# Reshaping an antibody against a Cryptosporangium receiver domain

Our target is a response regulator receiver domain-containing protein from Cryptosporangium: MTDGGGATGRSRRVLIVEDQPDLAALFTLQLQALGWRVDQVGTEAEAIQIAATEPPDAIIIDTLIPAADGQPLIDRLRAELAGRPCRLIISTIYEPSDFAGVDVDAVLTLPHHRAALEYALLAS

Our starting antibody Fv is: VH: EVQLVQSGAEVKKPGESLKISCKGSGYTFTNHDIGWVRQMPGKGLEWMGIIFLGVSVTRYSPSFQGQVTISADKSISTAYLQWSSLKASDTAMYYCARIKKQILVLEFWGQGTLVTVSS VL: DIVMTQSPDSLAVSLGERATINCKSSQSIDYGYNKSSDLAWYQQKPGQPPKLLIYWASTRASGVPDRFSGSGSGTDFTLTISSLQAEDVAVYYCQQAYDLNLTFGQGTKVEIK

In silico complex, binder last:
């Protein structure tokens, strides 16, 4: 795919945080079709480690539920990213308003469709 | 006040190159994305493509892929639409527009640039 | 491509009367958990650029008069002007935002009768 690398020409990386293997495989195929290099981890702890050691251009988090406060994870990820540009995106079966107090760049409702996914990753 | 000011009307001959501009003011230019729309004389609106200014990525309508180049100069808050070789069928009004946050709709529009390509 | 088809192509309405414009998409453009539709309406007055009226099928853009309303879901959408004013003479376009390859309806011309 020729247009996933922005002005510099390199492919952008996205990290998927998803504990369901079939869903992670589906997201990976969708993102690869959009020209992204895709890494995946099954846990929030792994995501924090990757943010610290190999920061991606975006992180899609599909492990949060409204009953659990997601802001501590987001705060930790931003701290590990240390000001590096990285879009933080919640993917969910719940309503976006259930995450209104969580400081993320976008909330995507499942099932993903191409325009919503690409816009969430690229939008300014 | 948000404004998108486009360059003036152009009269060109087939085969000539052209680059038209769209300057944004009244907002932080790189915090929003810019789309381009063509309107042929007496016809409807046609999506041409978008530049995502934060990441400098472009996406084109299939009908315009390879036909035009969308670009920007962030240092002067300006987006561009350009042709390497104009055709008579490129005669149209061209609009730039700022994309609304959260949905791919065209919230603020430039005044338009009329491009006339004739022998 | 998602094809957007408007009806009618033109419409003549007396001042103060209701104008109704329909837009049909070739596939559902509903998005997300709340059944929002990725559907916008634009007004283009003679000699002017288009202006956003409605997004998410029914949300009025800032500064748009209350007489403009949008409705519908799935594949069938409607723009209603409850009491037509002289300044509402324009061409109206629907647009889907469901696909990154945005598409517009062919337009509906509204005139005073």
């Amino acid at each position: 795919m020729t247009d996933g690398g922005g002005a510099t020409g390199r492919s952008r990386r996205v990290l998927i945080v998803e504990d369901q293997p079939d869903l992670a495989a589906l997201f990976t195929l969708q993102l690869q079709a959009l020209g992204w290099r895709v890494d995946q981890v099954g846990t929030e702890a792994e995501a924090i480690q990757i943010a610290a050691t190999e920061p991606p251009d975006a992180i899609i988090i599909d492990t949060l539920i409204p009953a659990a406060d997601g802001q501590p994870l987001i705060d930790r990820l931003r701290a590990e990213l240390a000001g590096r540009p990285c879009r933080l995106i919640i993917s969910t079966i719940y309503e976006p308003s259930d995450f209104a107090g969580v400081d993320v760049d976008a909330v995507l409702t499942l099932p993903h469709h191409r325009a919503a996914l690409e816009y969430a990753l690229l939008a300014s | 006040e948000v404004q998108l000011v486009q360059s003036g009307a152009e009269v060109k001959k087939p085969g000539e190159s052209l680059k038209i501009s769209c300057k944004g003011s009244g907002y932080t230019f790189t915090n929003h994305d810019i789309g381009w729309v063509r309107q042929m004389p007496g016809k409807g609106l046609e999506w041409m493509g978008i530049i995502f200014l934060g990441v400098s990525v472009t996406r084109y309508s299939p009908s315009f892929q390879g036909q035009v180049t969308i670009s920007a100069d962030k240092s002067i808050s300006t987006a561009y639409l350009q042709w390497s070789s104009l055709k008579a069928s490129d005669t149209a009004m061209y609009y730039c527009a700022r994309i609304k946050k959260q949905i791919l709709v065209l919230e603020f529009w430039g005044q338009g640039t009329l491009v006339t390509v004739s022998s | 491509d998602i094809v957007m088809t408007q009806s009618p192509d033109s419409l003549a309405v007396s001042l103060g009367e209701r104008a109704t414009i329909n837009c049909k998409s070739s596939q559902s453009i509903d998005y997300g958990y709340n059944k929002s539709s990725d559907l916008a309406w634009y007004q283009q007055k003679p000699g002017q650029p288009p202006k956003l009226l409605i997004y998410w099928a029914s949300t009025r853009a800032s500064g748009v008069p209350d007489r403009f309303s949008g409705s519908g879901s799935g594949t069938d959408f409607t723009l209603t002007i409850s009491s037509l004013q002289a300044e509402d003479v324009a061409v109206y376009y629907c647009q889907q935002a469901y696909d990154l390859n945005l598409t517009f309806g062919q337009g509906t011309k509204v005139e005073i009768k």

Antibody residues carry H: or L: for the heavy or light chain, and target residues have no prefix. Numbering runs sequentially along each chain, without an antibody numbering scheme.

The site centres on a helix bearing Ala115, Ala116, Glu118, Tyr119 and Leu122. Just before it lies a loop with Pro111, His112 and His113, and just after it the sequence ends in Ala123 and Ser124. Arg12 and the loop from Ile93 to Glu95 flank this patch.

Every structure here is computed, and every binding verdict is a prediction from the modelled interface, not a measurement. Each round mutates the best design so far, the working design, and is compared with it.

## Round 1: H:leucine 53 to glycine, H:leucine 104 to valine, L:aspartate 38 to arginine

We begin with H:Leu104, which rests against Tyr119, H:Leu53, which grazes Ser124, and L:Asp38, which has no lasting contact. The trio is predicted to weaken binding. The variant cannot be placed reliably, so its contacts are unknown, but valine may be too short to cover Tyr119.

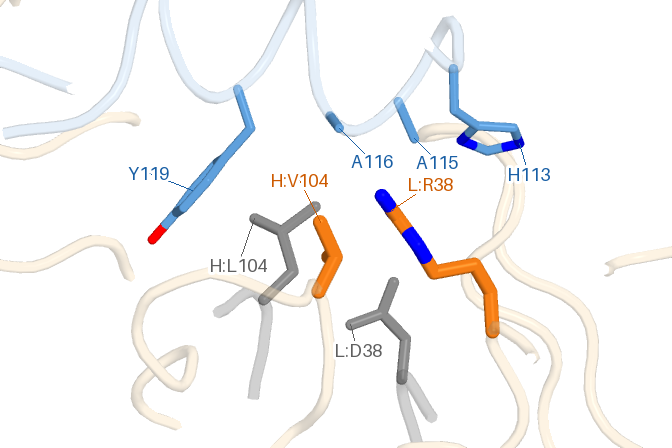
H:Leu104 to valine and L:Asp38 to arginine near His113, Ala116 and Tyr119, with old side chains gray, new ones orange and the target blue. Throughout, dashed lines are the polar contacts of just the one model drawn; only those that persist from model to model count as bonds in the text.

## Round 2: H:phenylalanine 52 to alanine, L:glycine 32 to isoleucine, L:aspartate 99 to serine

H:Phe52 nestles among Tyr119, Leu122 and Ala123, while L:Gly32 and L:Asp99 only brush Thr109 and Ala115, respectively. The result is a predicted loss, with no dependable pose. Removing a ring from that hydrophobic patch is the obvious suspect, though it is not tested alone.

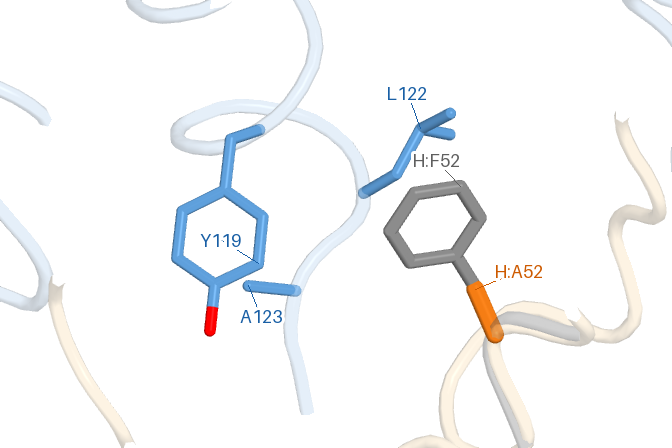
H:Phe52 to alanine, overlaid on the earlier pose, with Tyr119, Leu122 and Ala123.

## Round 3: H:valine 57 to glutamate, L:tyrosine 31 to serine, L:tyrosine 33 to arginine

H:Val57 touches Leu122, L:Tyr31 lies against His113 and Ala116, and L:Tyr33 meets Glu95. The modelled interaction gets weaker, and the placement is uncertain. Giving up both light-chain rings may cost more packing than the new charges repay.

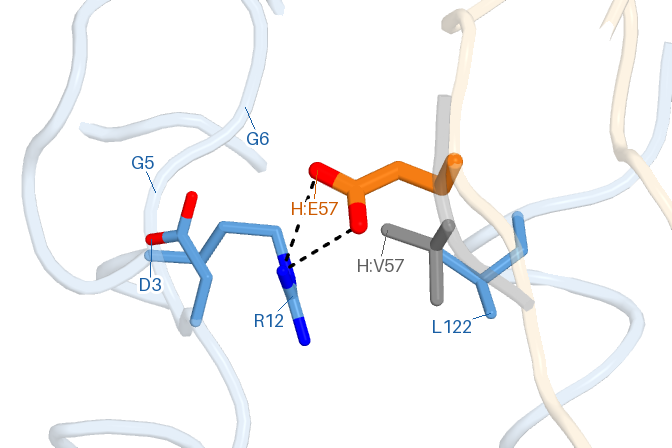
H:Val57 to glutamate near Asp3, Arg12 and Leu122.

## Round 4: H:valine 57 to tyrosine, H:leucine 104 to phenylalanine, L:tyrosine 33 to lysine

Here the original side chains contact Leu122, Tyr119 and Glu95, in that order. This variant is expected to be a weaker binder. With no trustworthy pose, we can only suggest that the larger rings crowd the helix, or that lysine poorly replaces a flat ring.

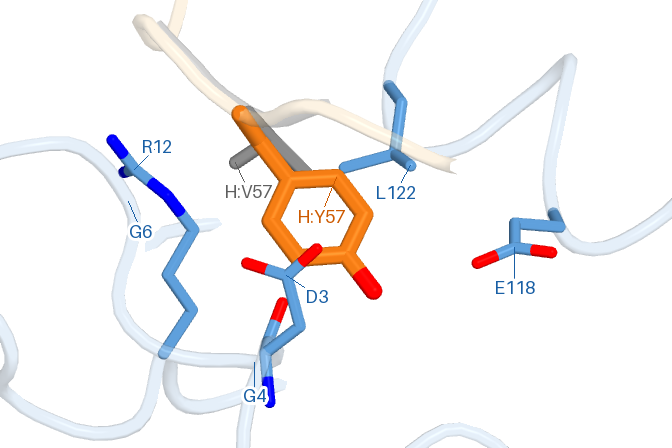
H:Val57 to tyrosine, overlaid on the earlier pose, near Arg12, Glu118 and Leu122.

## Round 5: H:asparagine 31 to tyrosine, H:lysine 101 to arginine, L:tyrosine 33 to glutamine

H:Asn31 skims Ser124, H:Lys101 hydrogen-bonds to that residue's backbone, and L:Tyr33 leans on Glu95. These mutations are expected to reduce affinity, and no clear pose emerges. Every replacement of L:Tyr33 so far accompanies a predicted loss, hinting that its ring matters, although other mutations always come along.

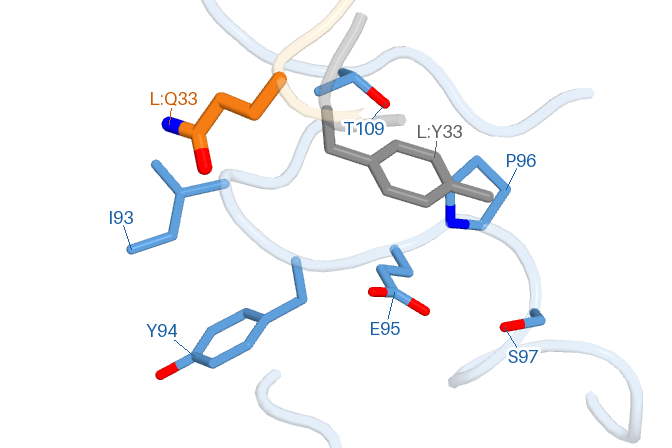
L:Tyr33 to glutamine, overlaid on the earlier pose, beside Tyr94, Glu95 and Thr109.

## Round 6: H:aspartate 33 to asparagine, H:leucine 53 to valine, H:glycine 54 to lysine

All three positions surround Ser124: H:Asp33 hydrogen-bonds to it, as does the backbone of H:Gly54, and H:Leu53 makes glancing contact. Predicted binding weakens, leaving the orientation in doubt. Glycine allows backbone angles that lysine disfavors, so the loop holding Ser124 may be distorted.

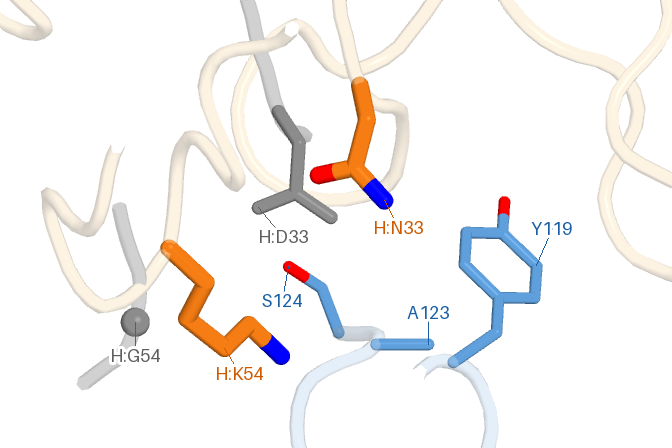
H:Asp33 to asparagine and H:Gly54 to lysine near Tyr119, Ala123 and Ser124.

## Round 7: H:valine 55 to arginine, L:leucine 100 to phenylalanine

H:Val55 sits against Arg12 and Leu122, its backbone hydrogen-bonding to Arg12, and L:Leu100 contacts Glu118. The pair gives a predicted loss, so the starting antibody remains our working design. The pose is unresolved, but an arginine next to Arg12 plausibly brings repulsion.

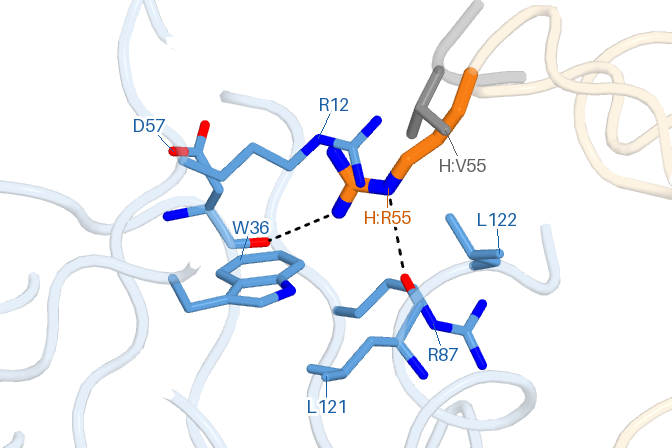
H:Val55 to arginine near Arg12, Arg87 and Leu122.

## Round 8: H:isoleucine 99 to proline, L:aspartate 38 to tyrosine, L:alanine 57 to glycine

H:Ile99 just reaches Tyr119, and neither light-chain residue holds a steady contact. The outcome is a large predicted gain, and all three mutations enter the working design.

L:Tyr38 now presses against Ala116, while H:Pro99 stays marginal and L:Gly57 stays out of contact. H:Arg59 loses its hydrogen bond to Asp3 and its packing against Glu118. A ring covering a small hydrophobic residue is an attractive explanation, but the proline and glycine could also help by reshaping their loops.

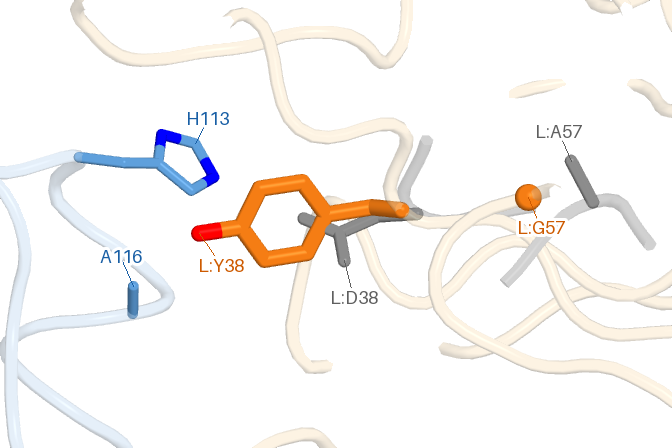
L:Asp38 to tyrosine and L:Ala57 to glycine, with His113 and Ala116.

## Round 9: H:aspartate 33 to proline, H:valine 57 to glutamate, L:asparagine 34 to tyrosine

H:Asp33 hydrogen-bonds to Ser124, H:Val57 touches Leu122, and L:Asn34 lightly brushes Glu95, Pro96 and Thr109. Predicted affinity is essentially unchanged, so we keep the working design.

H:Pro33 lies against Ala123 and Ser124, and the backbones of H:Leu53 and H:Gly54 pair with that of Ser124. H:Glu57 contacts Thr2 and forms a salt bridge with Arg12, while L:Tyr34 meets Tyr94 and Glu95. These additions may be offset by the lost aspartate bonds and by H:Lys101 approaching the like-charged Arg87.

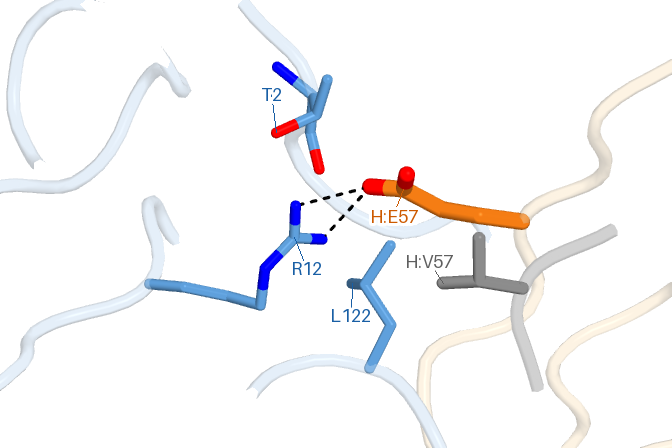
H:Val57 to glutamate with Thr2, Arg12 and Leu122.

## Round 10: H:aspartate 33 to proline, H:phenylalanine 52 to tyrosine, H:valine 57 to glutamate

H:Asp33 again starts at Ser124 and H:Val57 at Leu122, with H:Phe52 against Tyr119, Leu122 and Ala123. This combination is expected to enhance affinity, and we carry all three forward.

The proline packing, the backbone bonds to Ser124 and the Arg12 salt bridge reappear, and L:Leu100 gains contact with Ala115. H:Tyr52 keeps the phenylalanine's partners. Relative to round 9, this variant adds a hydroxyl at H:52 and retains L:Asn34, and either could explain the difference.

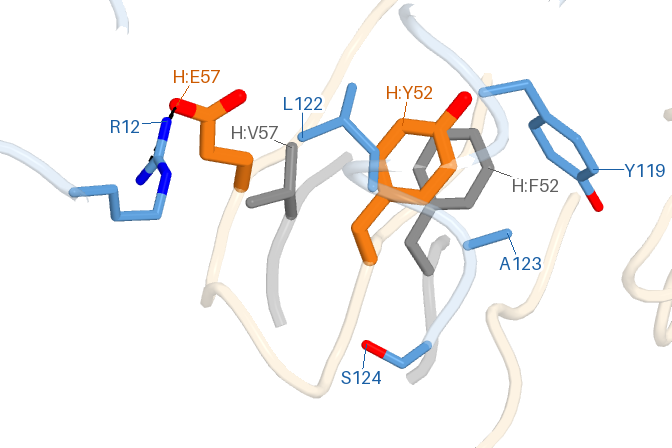
H:Phe52 to tyrosine and H:Val57 to glutamate with Arg12, Tyr119, Leu122 and Ala123.

## Round 11: H:isoleucine 103 to valine, L:asparagine 34 to tyrosine

In the working design, H:Ile103 grazes Tyr119 and L:Asn34 now hydrogen-bonds to Glu95. The modelled interaction gets much weaker.

H:Val103 still grazes Tyr119, and L:Tyr34 trades the hydrogen bond for packing along Ile93, Tyr94 and Glu95. L:Tyr33 even gains a backbone bond to Leu110, and L:Trp56 reaches Pro96. These contacts do not explain so large a drop.

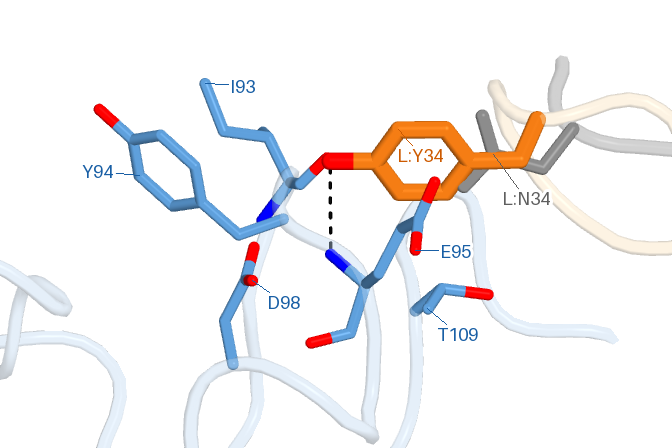
L:Asn34 to tyrosine beside Ile93, Tyr94 and Glu95.

## Round 12: H:threonine 30 to phenylalanine, L:tyrosine 31 to serine

H:Thr30 hardly reaches Ser124, whereas L:Tyr31 now lies along Pro111, His112 and His113 and hydrogen-bonds to that loop's backbone. We see a predicted loss. H:Phe30 remains peripheral, and L:Ser31 merely brushes Thr109. The likely cause is that serine is too short to supply the tyrosine's packing and hydrogen bonds.

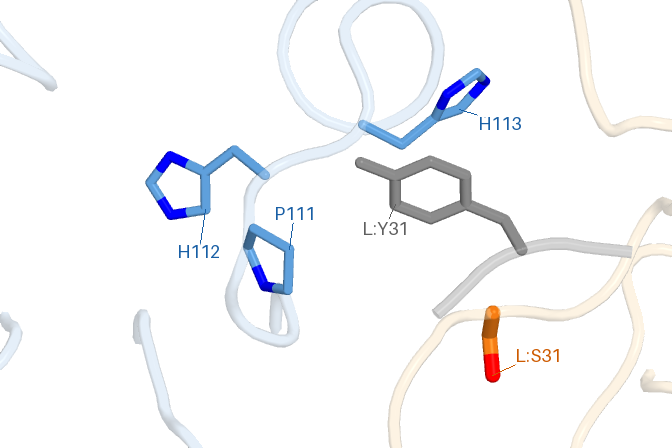
L:Tyr31 to serine with Pro111, His112 and His113.

## Round 13: H:isoleucine 103 to valine, L:aspartate 30 to threonine

H:Ile103 sits at the edge of Tyr119, and L:Asp30 has no regular partner. Predicted binding holds about level, and neither mutation is kept. The new residues are equally peripheral, while L:Asn34 exchanges its Glu95 bond for contact with Thr109. Valine therefore seems tolerable here, and unlikely to explain round 11 by itself.

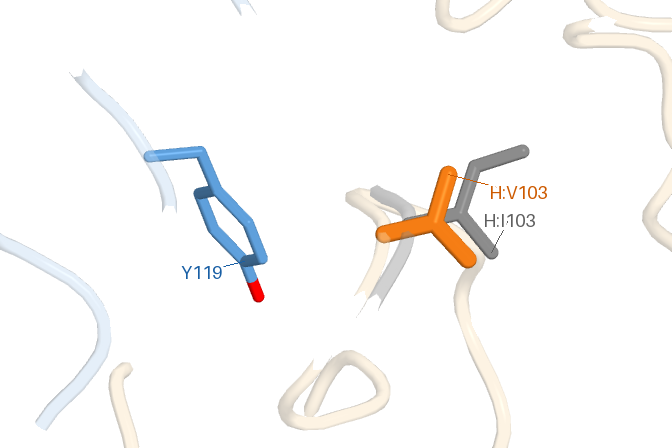
H:Ile103 to valine beside Tyr119.

## Round 14: H:valine 55 to lysine, L:tyrosine 31 to serine

H:Val55 rests on Arg12, and L:Tyr31 holds the loop from Pro111 to His113. This variant is expected to be a far weaker binder, and it has no reliable pose. The drop exceeds that of round 12, which shares the serine, suggesting that positive charge beside Arg12 adds a penalty, as round 7 also hints.

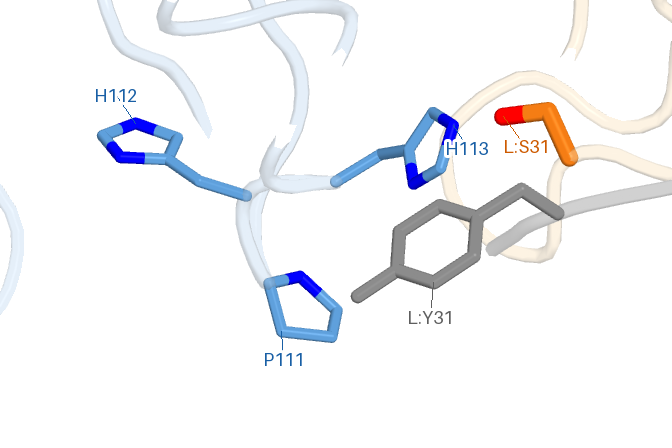
L:Tyr31 to serine, overlaid on the earlier pose, with Pro111, His112 and His113.

## Round 15: L:aspartate 30 to threonine, L:asparagine 34 to tyrosine

L:Asp30 makes no sustained contact, and L:Asn34 hydrogen-bonds to Glu95. Together the mutations are predicted to strengthen binding, and both join the working design.

L:Tyr34 hydrogen-bonds to the Ile93 backbone and settles against Tyr94, Glu95 and Thr109. The gain comes despite H:Arg59 losing its salt bridge to Glu118 and L:Tyr33 leaving Pro111. The same tyrosine lacks the Ile93 bond in rounds 9 and 11, so L:Thr30, though out of contact, may help the loop position it. Its value appears to depend on context.

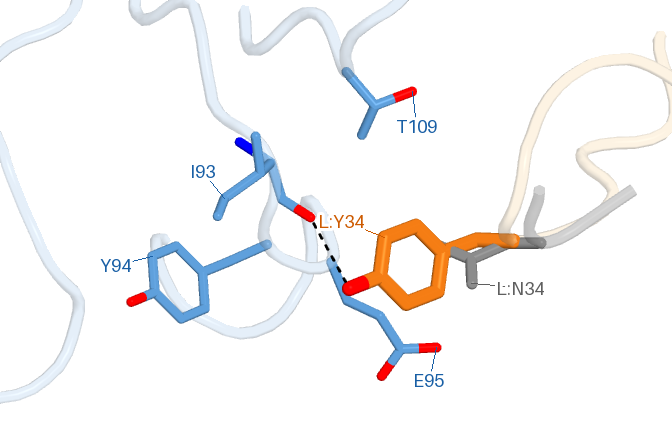
L:Asn34 to tyrosine with Ile93, Tyr94, Glu95 and Thr109.

## Round 16: H:proline 33 to glycine, H:glycine 54 to proline, H:glutamate 57 to asparagine

H:Pro33 contacts Ala123 and Ser124, H:Gly54 bonds backbone to backbone with Ser124, and H:Glu57 pairs with Arg12. The set is expected to reduce affinity sharply, and the pose becomes uncertain. Each change could contribute: glycine offers little packing, proline has no backbone hydrogen to donate, and neutral asparagine cannot form a salt bridge.

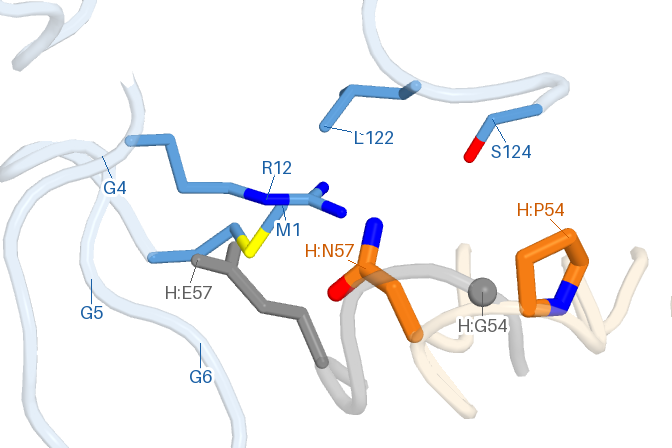
H:Glu57 to asparagine and H:Gly54 to proline near Arg12, Leu122 and Ser124.

## Round 17: H:glutamate 57 to aspartate, H:proline 99 to leucine, L:tyrosine 34 to glutamate

H:Glu57 bridges to Arg12, H:Pro99 skims Tyr119, and L:Tyr34 engages Ile93, Tyr94, Glu95 and Thr109. A large predicted loss follows, again without a convincing pose. Aspartate may fall short of Arg12, leucine may alter the loop's shape, and glutamate may repel Glu95, but we cannot separate these effects.

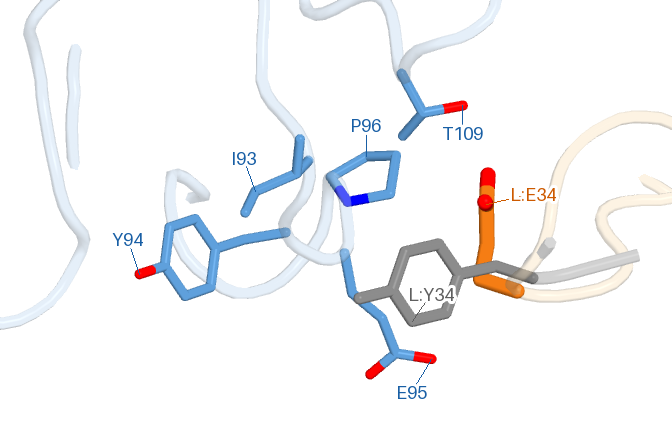
L:Tyr34 to glutamate, overlaid on the earlier pose, near Ile93, Tyr94, Glu95 and Thr109.

## What this target wants from a binder

The best design overall comes from round 15: VH: EVQLVQSGAEVKKPGESLKISCKGSGYTFTNHPIGWVRQMPGKGLEWMGIIYLGVSETRYSPSFQGQVTISADKSISTAYLQWSSLKASDTAMYYCARPKKQILVLEFWGQGTLVTVSS VL: DIVMTQSPDSLAVSLGERATINCKSSQSITYGYYKSSYLAWYQQKPGQPPKLLIYWGSTRASGVPDRFSGSGSGTDFTLTISSLQAEDVAVYYCQQAYDLNLTFGQGTKVEIK

It combines the mutations of rounds 8, 10 and 15, has a confidently modelled interface, and is expected to be a far stronger binder than the start.

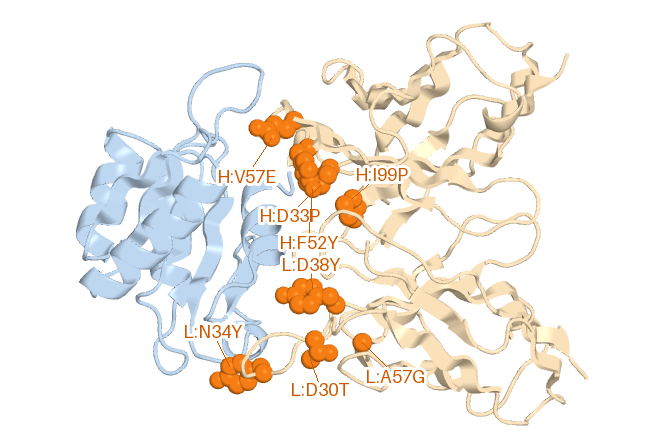
The final complex, with the target pale blue, the antibody pale orange and side chains that differ from the start as orange spheres.

Around the helix, the predictions favor hydrophobic and aromatic cover: H:Tyr52 over Tyr119, Leu122 and Ala123, leucines at H:104 and L:100 against Tyr119, and L:Tyr38 on His113 and Ala116. At the target's end, they favor H:Pro33 for packing, with H:Leu53 and H:Gly54 supplying backbone bonds to Ser124.

On the neighboring loops, they favor tyrosines that both pack and hydrogen-bond: L:Tyr31 along Pro111 to His113, and L:Tyr34 at Ile93 to Glu95 when accompanied by L:Thr30. L:Tyr98 also holds His113. Beside Arg12, the preferred arrangement is a compact valine at H:55 and a glutamate at H:57, while H:Lys101 pairs with Asp105 despite the nearby Arg87.

The predictions argue against shrinking the rings at H:52 and L:31, replacing H:Gly54, and placing positive charge by Arg12 or negative charge by Glu95. Because every round changes several residues, these preferences are best supported as combinations.